User: The target is a Fido domain-containing protein: MPEGLTLAEVLELHDRQIARYGGSSGLREPGLLESALAQPTQELFGQARYPSVPAQAAAYLYFISRAHAFVDANKRTALNCALVWLALHGLRLTLTPDEVFDLTLQVAQGHFSLGEVIERFEGAT
The starting nanobody binder, numbered sequentially along the chain: QVQLQESGGGLVQAGGSLRLSCAASGSTDYIFLLGWYRQAPGKQREFVAISFFGRSRLAGSVKGRFTISRDNAKNTVYLQMNSLEPEDTAVYYCNVRLFFDRYWGQGTQVTVSA

The two are predicted to dock like this:
Amino acid sequence: MPEGLTLAEVLELHDRQIARYGGSSGLREPGLLESALAQPTQELFGQARYPSVPAQAAAYLYFISRAHAFVDANKRTALNCALVWLALHGLRLTLTPDEVFDLTLQVAQGHFSLGEVIERFEGAT
Amino acid sequence: QVQLQESGGGLVQAGGSLRLSCAASGSTDYIFLLGWYRQAPGKQREFVAISFFGRSRLAGSVKGRFTISRDNAKNTVYLQMNSLEPEDTAVYYCNVRLFFDRYWGQGTQVTVSA
């Protein structure tokens, strides 16, 4: 997949999170979400800013959860986007669900740097 | 809960074709990833193909020979396998994802004879 997750794809993932697990639908800050989605596959000076697929997945988790663009399910959507990106490239996280939920919460609270999330993802794929 | 029913496996000569089907039932409105994996005797299960809404990705070893497609109205994913080779012999498993929930079929045997 040469291009990143699209806005339409992420909105559909969010809708499914709300439908399955509950919460209020709604996208409060579309510009923040679009900005977050641009980061994981960004190139700087002709080079991928996040060159590995696990690093790109970590970036999805980080930027979406921190953008907080939805009314609800920001953490769940961020995590789901990361997992989808790995799956589209034939990879899986080896972390348990509890470990990854805890990581996602701490990322949303600002307790982990992006570099730390990348290290966790690269070491667990 | 999601249940998967695979079909279409069998014995085929090298160069032949098979079409595998995987029908999903149960709580299917939330399925967004559907895929195929395979496991040959003595080897680890390996990725074959995945479908995500309007996207698909195939493993390099089957690119150009296999095609994945889906019928969302029937909650069914297909693996069209053309130009089959003996090394394609494996048990093929359907897989669906709904977040952390992963569901596997029981597998269908594909055997390609020389």

Advisor: All structures and binding effects here are predicted by computation, not measured in a laboratory.

User: The first trial is F32L+F52L+R57N. Binder F32 touches target L13, R16, N80 and V84; F52 touches target L5, E9, L13, V84 and L88; R57 meets target H89 and the L88 backbone. How does it rate?

Advisor: Beneficial, by prediction, so this becomes the parent sequence. L32 keeps target L13 and R16, L52 keeps V84 and L88, and N57 keeps the backbone hydrogen bond. Smaller side chains may fit these helices more easily.

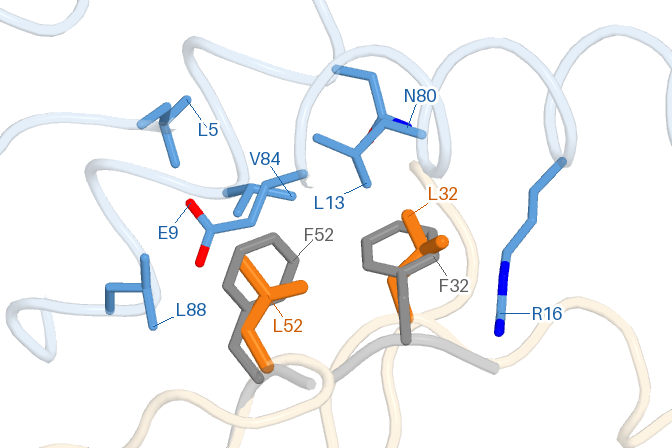
F52L and F32L near target L13, V84 and L88, with old side chains gray, new ones orange and target residues blue. Dashes in these pictures mark polar contacts in a single prediction; the text counts only contacts that most of the models share.

User: Would N57R+R97A+D101K raise or lower binding? Binder N57 bonds to target L88, R97 grazes target L83, A87 and R92, and D101 pairs with target R20.

Advisor: Lower it greatly, the prediction says. R57 touches target H89 but loses the backbone bond, and K101 loses the salt bridge. Reversing a charge near target R20 probably contributes.

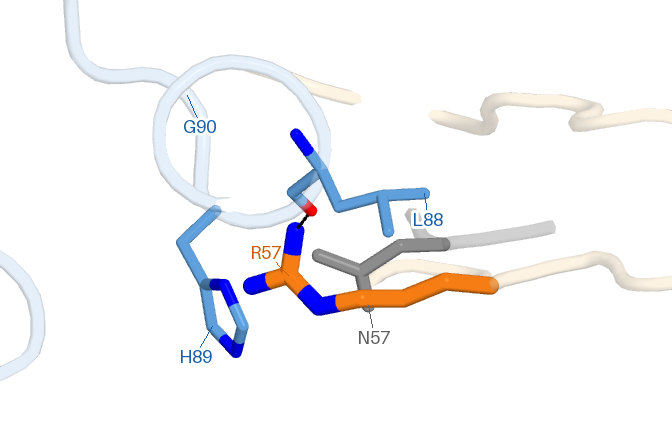
N57R beside target L88, H89 and G90.

User: Is L32M+L33P+F99G tighter, looser or the same? Binder L32 touches target L13 and R16, L33 touches V84 and L88, and F99 reaches target Q17, Y21 and F101, among others.

Advisor: Looser, as modelled. M32 loses steady contact, P33 meets target A87, G99 only brushes L83, and binder Y30 and I31 disengage. The combined losses may explain it.

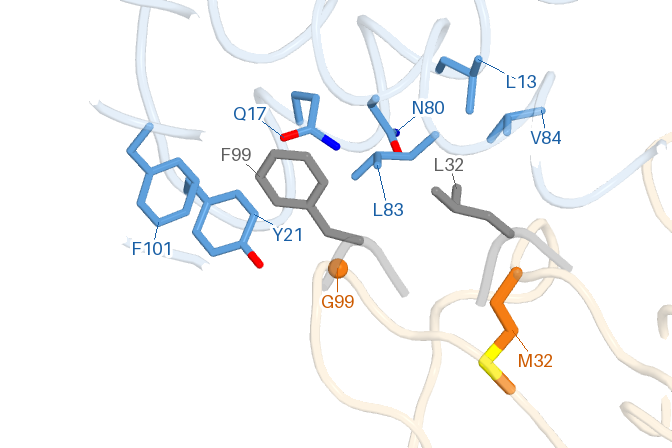
F99G and L32M near target L13, Y21 and N80.

User: Which way does Y30R+I31R+F100S move binding? Binder Y30 touches target A19 and R20, I31's backbone bonds to R16, and F100 covers target L79, L83, P97, V100 and F101.

Advisor: Sharply downward, in the prediction. R31 lies against target E12 and R16, but R30 and S100 hold nothing steadily. Serine probably cannot cover that hydrophobic patch.

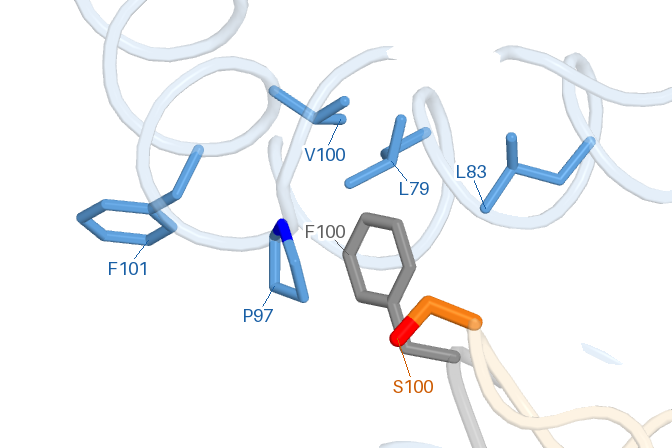
F100S beside target L83, P97, V100 and F101.

User: Rate I50L+L52Y+F53R. Binder I50 touches target A87 and L88, L52 touches V84 and L88, and F53 touches E9, E12, L13 and R16.

Advisor: Predicted to be harmful. L50 keeps its partners, Y52 adds target E9, and R53 pairs with E12 but leaves L13 and R16. The salt bridge may not offset lost packing here and in CDR1.

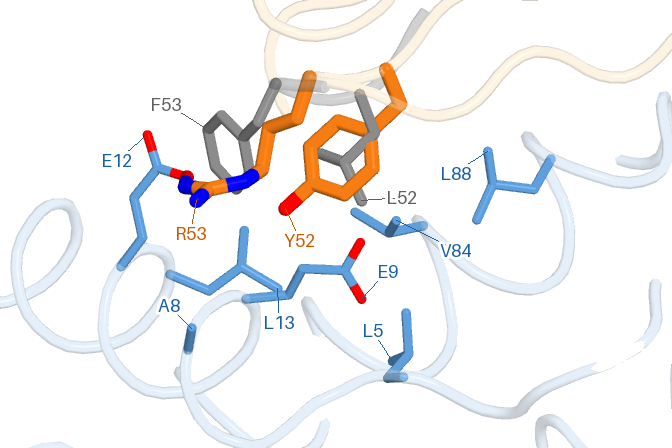
L52Y and F53R near target E9, E12 and V84.

User: Should L98E+F99G+R102Q raise or lower binding? Binder L98 grazes target R20, F99 lies against Q17, Y21 and their neighbors, and R102 sits near target R92.

Advisor: Raise it, by prediction, giving a new parent sequence. E98 forms a salt bridge with target R16, Q102 removes a like-charge pairing, and binder F100 reaches target Q17 and Y21. Better charge matching probably helps, and glycine may let the loop resettle.

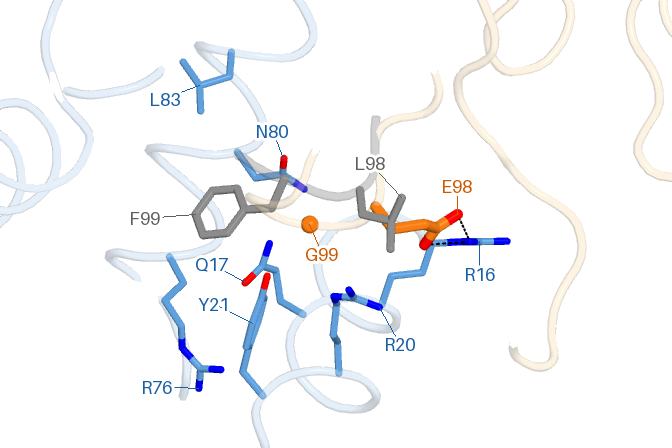
F99G and L98E near target R16, R20 and Y21.

User: What is the verdict on R97N+D101N+Q102R? Binder R97 grazes target A87, D101 bonds to R20 and Y21, and Q102 grazes R92.

Advisor: Looser, as computed. N97 rests on target A87, N101 loses both partners, and R102 faces target R92 again. The lost salt bridge and renewed repulsion are plausible causes.

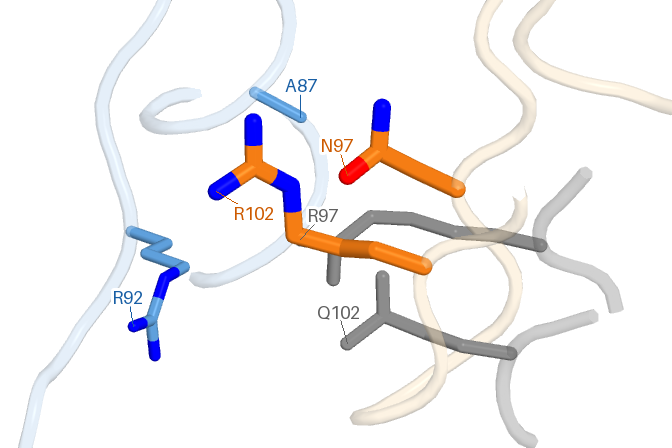
R97N and Q102R beside target A87 and R92.

User: Which direction for R55Y+N57L+F100K? Binder R55 bonds to the target's E3 and G4 backbone, pairs with E9 and touches L88. N57 bonds to L88, and F100 fills the hydrophobic patch.

Advisor: Steeply downward, by prediction. No reliable binding arrangement emerges, so the new contacts are unknown. Removing polar anchors while charging a hydrophobic contact could explain it.

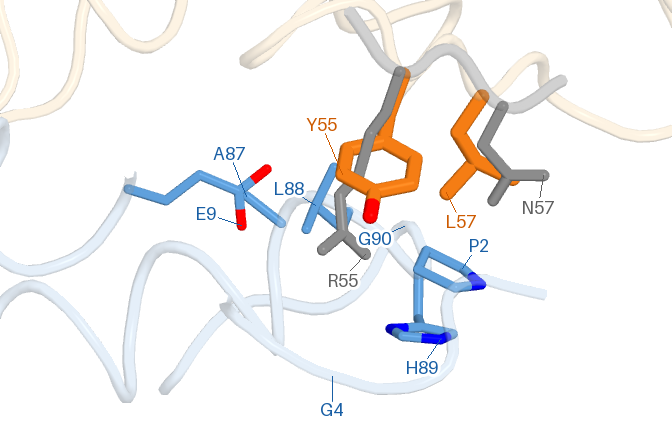
R55Y and N57L near target G4, E9 and L88.

User: How does L52P+R97Y+F100W rate? Binder L52 touches target V84 and L88, R97 grazes A87, and F100 spans target Y21, L83, F101 and nearby residues.

Advisor: Very harmful, as modelled. P52 keeps only target L88, Y97 reaches L83 and the L93 backbone, and W100 shifts toward T104, leaving L83. Binder D101 also loses its salt bridge. Tryptophan may be too bulky, or proline may distort CDR2.

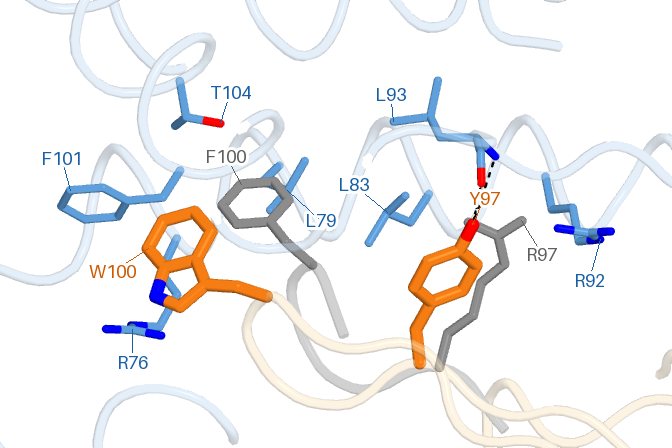
F100W and R97Y near target L83, L93 and F101, with the old binder overlaid on the new pose.

User: Would D29E+F53L+G99E raise or lower binding? Binder D29 has no steady partner, F53 touches target E9, E12 and L13, and G99 skims Q17, R20, Y21 and N80.

Advisor: Neither; predicted binding is about unchanged, so the parent sequence stays. E29 remains free, L53 keeps only target E12, and E99 hydrogen-bonds to Q17 and N80, while binder E98 loses target R16. Gains and losses may cancel.

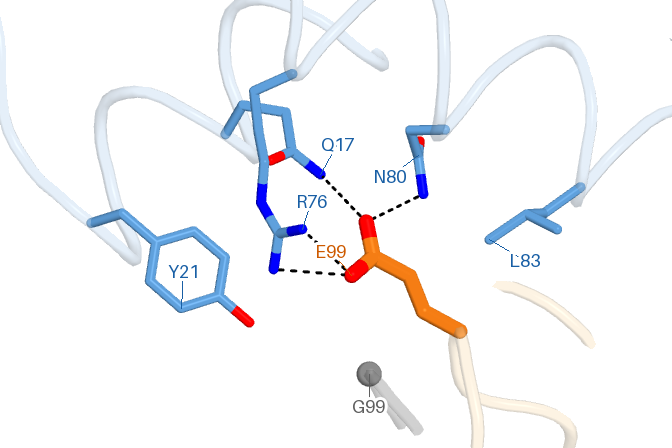
G99E near target Q17 and N80, with the old binder overlaid on the new pose.

User: Tighter, looser or the same for Y30R+N57H+E98D? Binder Y30's backbone bonds to target R16, N57 bonds to L88, and E98 pairs with R16 and touches R20.

Advisor: About the same, by prediction, and it is not carried forward. D98 bridges target R16 and R20, perhaps offsetting R30's like charge beside R20. H57 trades the hydrogen bond for packing on target L88 and H89.

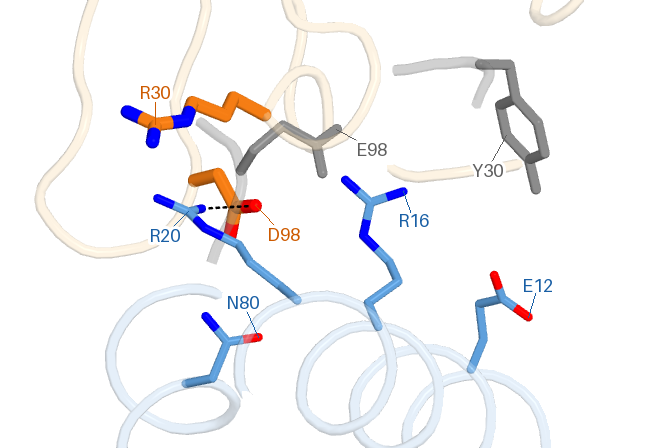
E98D and Y30R near target R16 and R20.

User: Which way does I50V+F100I+D101V go? Binder I50 touches target A87 and L88, F100 occupies the hydrophobic patch, and D101 bonds to R20 and Y21.

Advisor: Downward, as computed. V50 loses target A87, V101 loses its partners, and I100 touches target L83, P97 and V100 but misses F101. These losses probably add up.

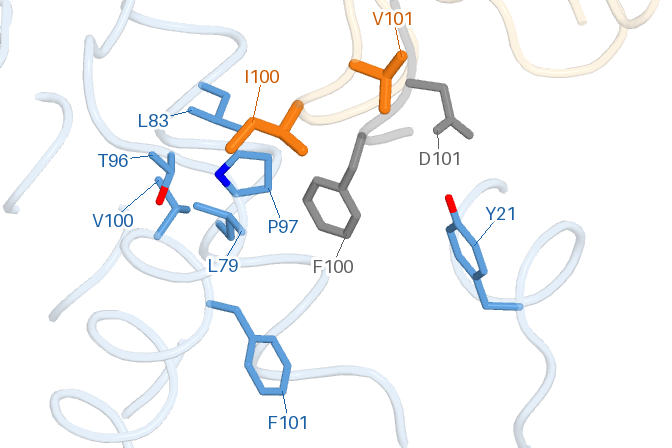
F100I and D101V near target Y21, L83 and P97.

User: Rate L52I+N57P+E98Y. Binder L52 touches target V84 and L88, N57 bonds to the L88 backbone, and E98 pairs with R16.

Advisor: Harmful, in the prediction. I52 keeps its partners, P57 only rests on target L88, and Y98 hydrogen-bonds to Q17 while lying against R16 and R20. Tyrosine may be a poor substitute for a negative charge there.

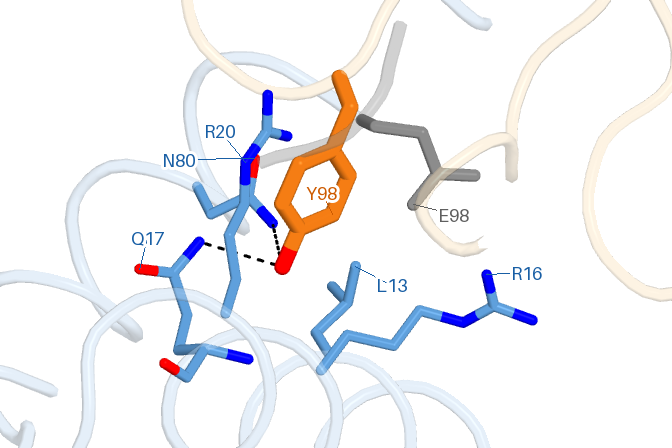
E98Y beside target R16, Q17 and R20.

User: Should Y30R+E98L+F100R raise or lower binding? Binder Y30 and E98 both engage target R16, and F100 covers the hydrophobic patch.

Advisor: Lower it greatly, as modelled. R30 pairs with target E12 but sits near R16, L98 loses the salt bridge, and R100 only brushes Y21 and P97. Uncovering the patch while adding positive charge near arginines probably hurts.

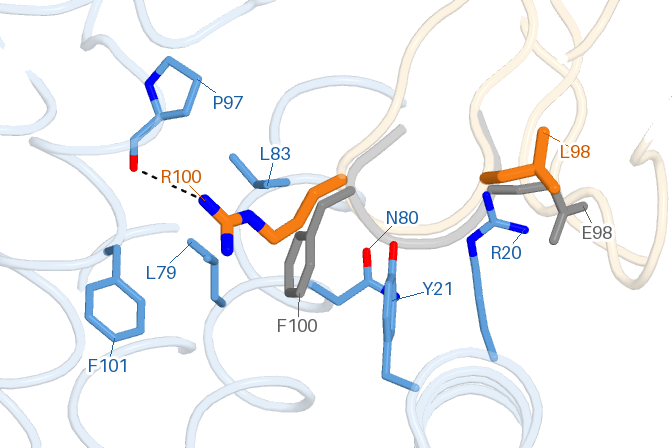
F100R and E98L near target R20, L83 and F101.

User: What is the verdict on L52F+R55M+D101V? Binder L52 touches target V84 and L88, R55 holds E3, G4 and E9, and D101 bonds to R20 and Y21.

Advisor: Much looser, by prediction. F52 adds target E9 and L13, but M55 touches only P2 and V101 has no steady partner. Extra packing apparently cannot replace the lost polar bonds.

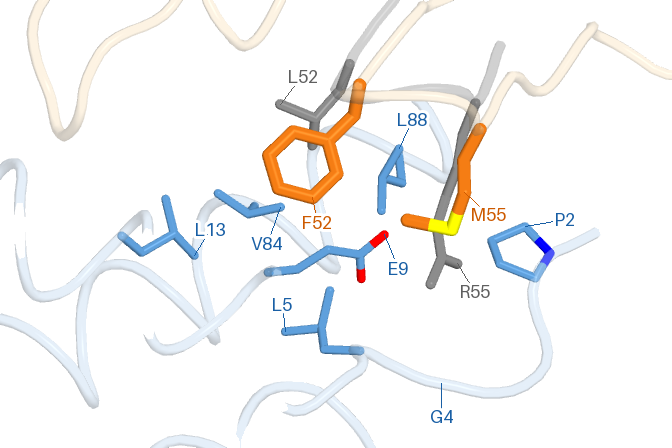
R55M and L52F near target P2, E9 and L88.

User: Which direction for F53M+R55T+N57D? Binder F53 touches target E9, E12 and L13, R55 holds E3, G4 and E9, and N57 bonds to L88.

Advisor: Far downward, as computed, with no dependable pose to read contacts from. Threonine probably lacks the reach and charge to replace arginine beside target E9.

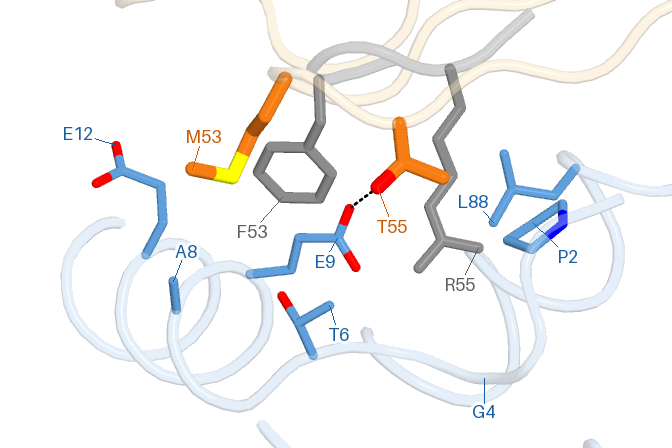
R55T and F53M near target G4, E9 and E12.

User: How does I31R+L33P+F100L rate? Binder I31 has no steady partner, L33 grazes target V84 and A87, and F100 spans target Y21, L83, F101 and nearby residues.

Advisor: Strongly beneficial, by prediction, making this the parent sequence. L100 sits on target L83, P97, V100 and F101, P33 on A87, and R31 on E12 and R16, despite R16's like charge. Binder S27 and D29 now bond to target R16, though D101 loses its salt bridge. Leucine's fit and a rearranged CDR1 may both help. I31R and L33P each appeared in a losing trial, so context seems to matter.

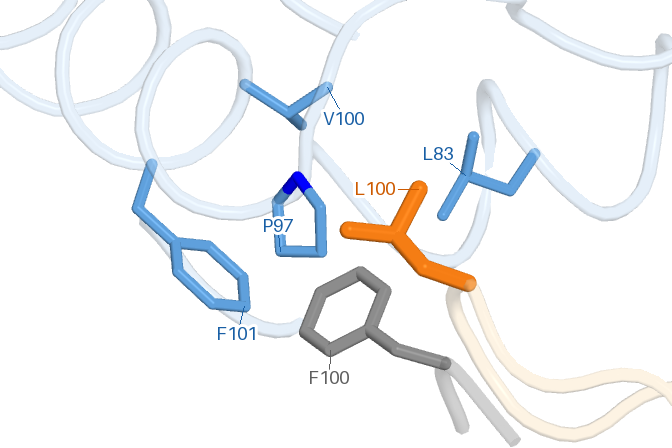
F100L beside target L83, P97, V100 and F101, with the old binder overlaid on the new pose.

User: Would S27L+T28S+L100T raise or lower binding? Binder S27's backbone bonds to target R16, T28 grazes it, and L100 covers the hydrophobic patch.

Advisor: Lower it greatly, in the prediction. S28 bonds to target R20, but L27 disengages, T100 loses L83, and binder Y30 leaves target E12. Threonine is probably too small and polar for the patch.

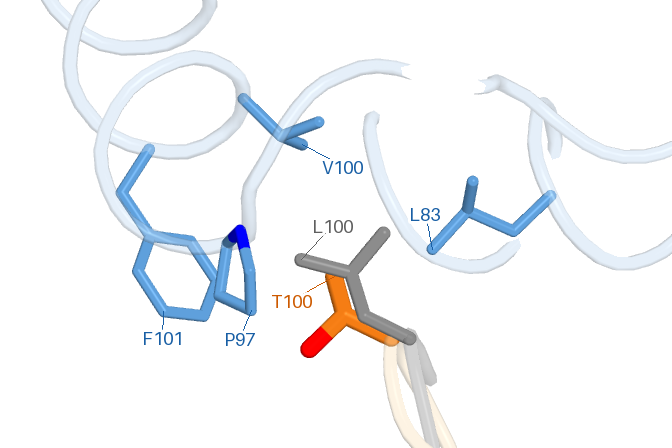
L100T beside target L83, P97, V100 and F101.

User: Tighter, looser or the same for L32I+L52A+R55K? Binder L32 touches target R16, L52 touches V84, and R55 holds E3, G4, E9 and L88.

Advisor: Much looser, as modelled. I32 keeps target R16, A52 trades V84 for L88, and K55 retains G4 and the E9 salt bridge but loses E3. Binder S27 and Y30 also lose bonds. Lysine may not reproduce arginine's hydrogen bonding, though the contacts only partly explain so large a drop.

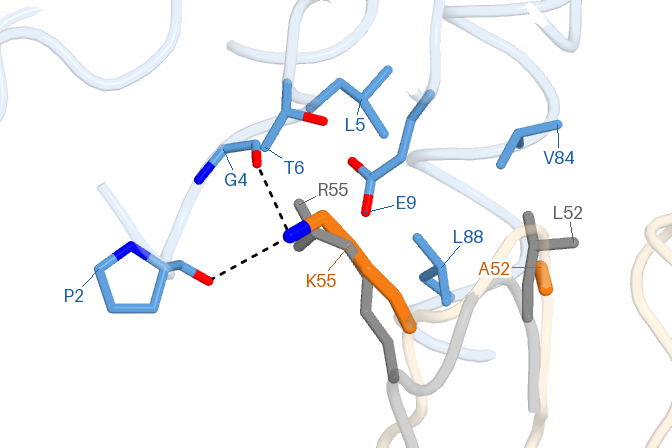
R55K and L52A near target G4, E9 and V84.

User: Which design is best overall, and what does this target want?

Advisor: The best, predicted to bind far better than the start, carries I31R+F32L+L33P+F52L+R57N+L98E+F99G+F100L+R102Q: QVQLQESGGGLVQAGGSLRLSCAASGSTDYRLPLGWYRQAPGKQREFVAISLFGRSNLAGSVKGRFTISRDNAKNTVYLQMNSLEPEDTAVYYCNVREGLDQYWGQGTQVTVSA

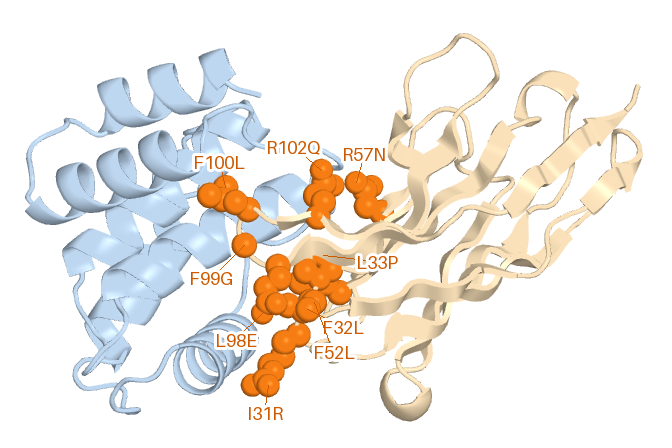
The final complex, with the target pale blue, the binder pale orange and side chains differing from the start as orange spheres.

Mutations always came in groups, so individual preferences are inferences. The predictions favor leucine at binder 100, covering target L83, P97, V100 and F101. They favor arginine at binder 55 for target E9 and the E3 and G4 backbone, and an acid at binder 98 for target R16 and R20. Binder L52, I50 and P33 supply hydrophobic packing on target V84, L88 and A87, while binder N57 bonds to the L88 backbone. Binder F53 and CDR1 cover the target helix from E9 to R16.

The predictions argue against replacing binder R55, even with lysine, against polar, charged or oversized side chains at binder 100, and against positive charge at binder 101 or 102, near the target's arginines.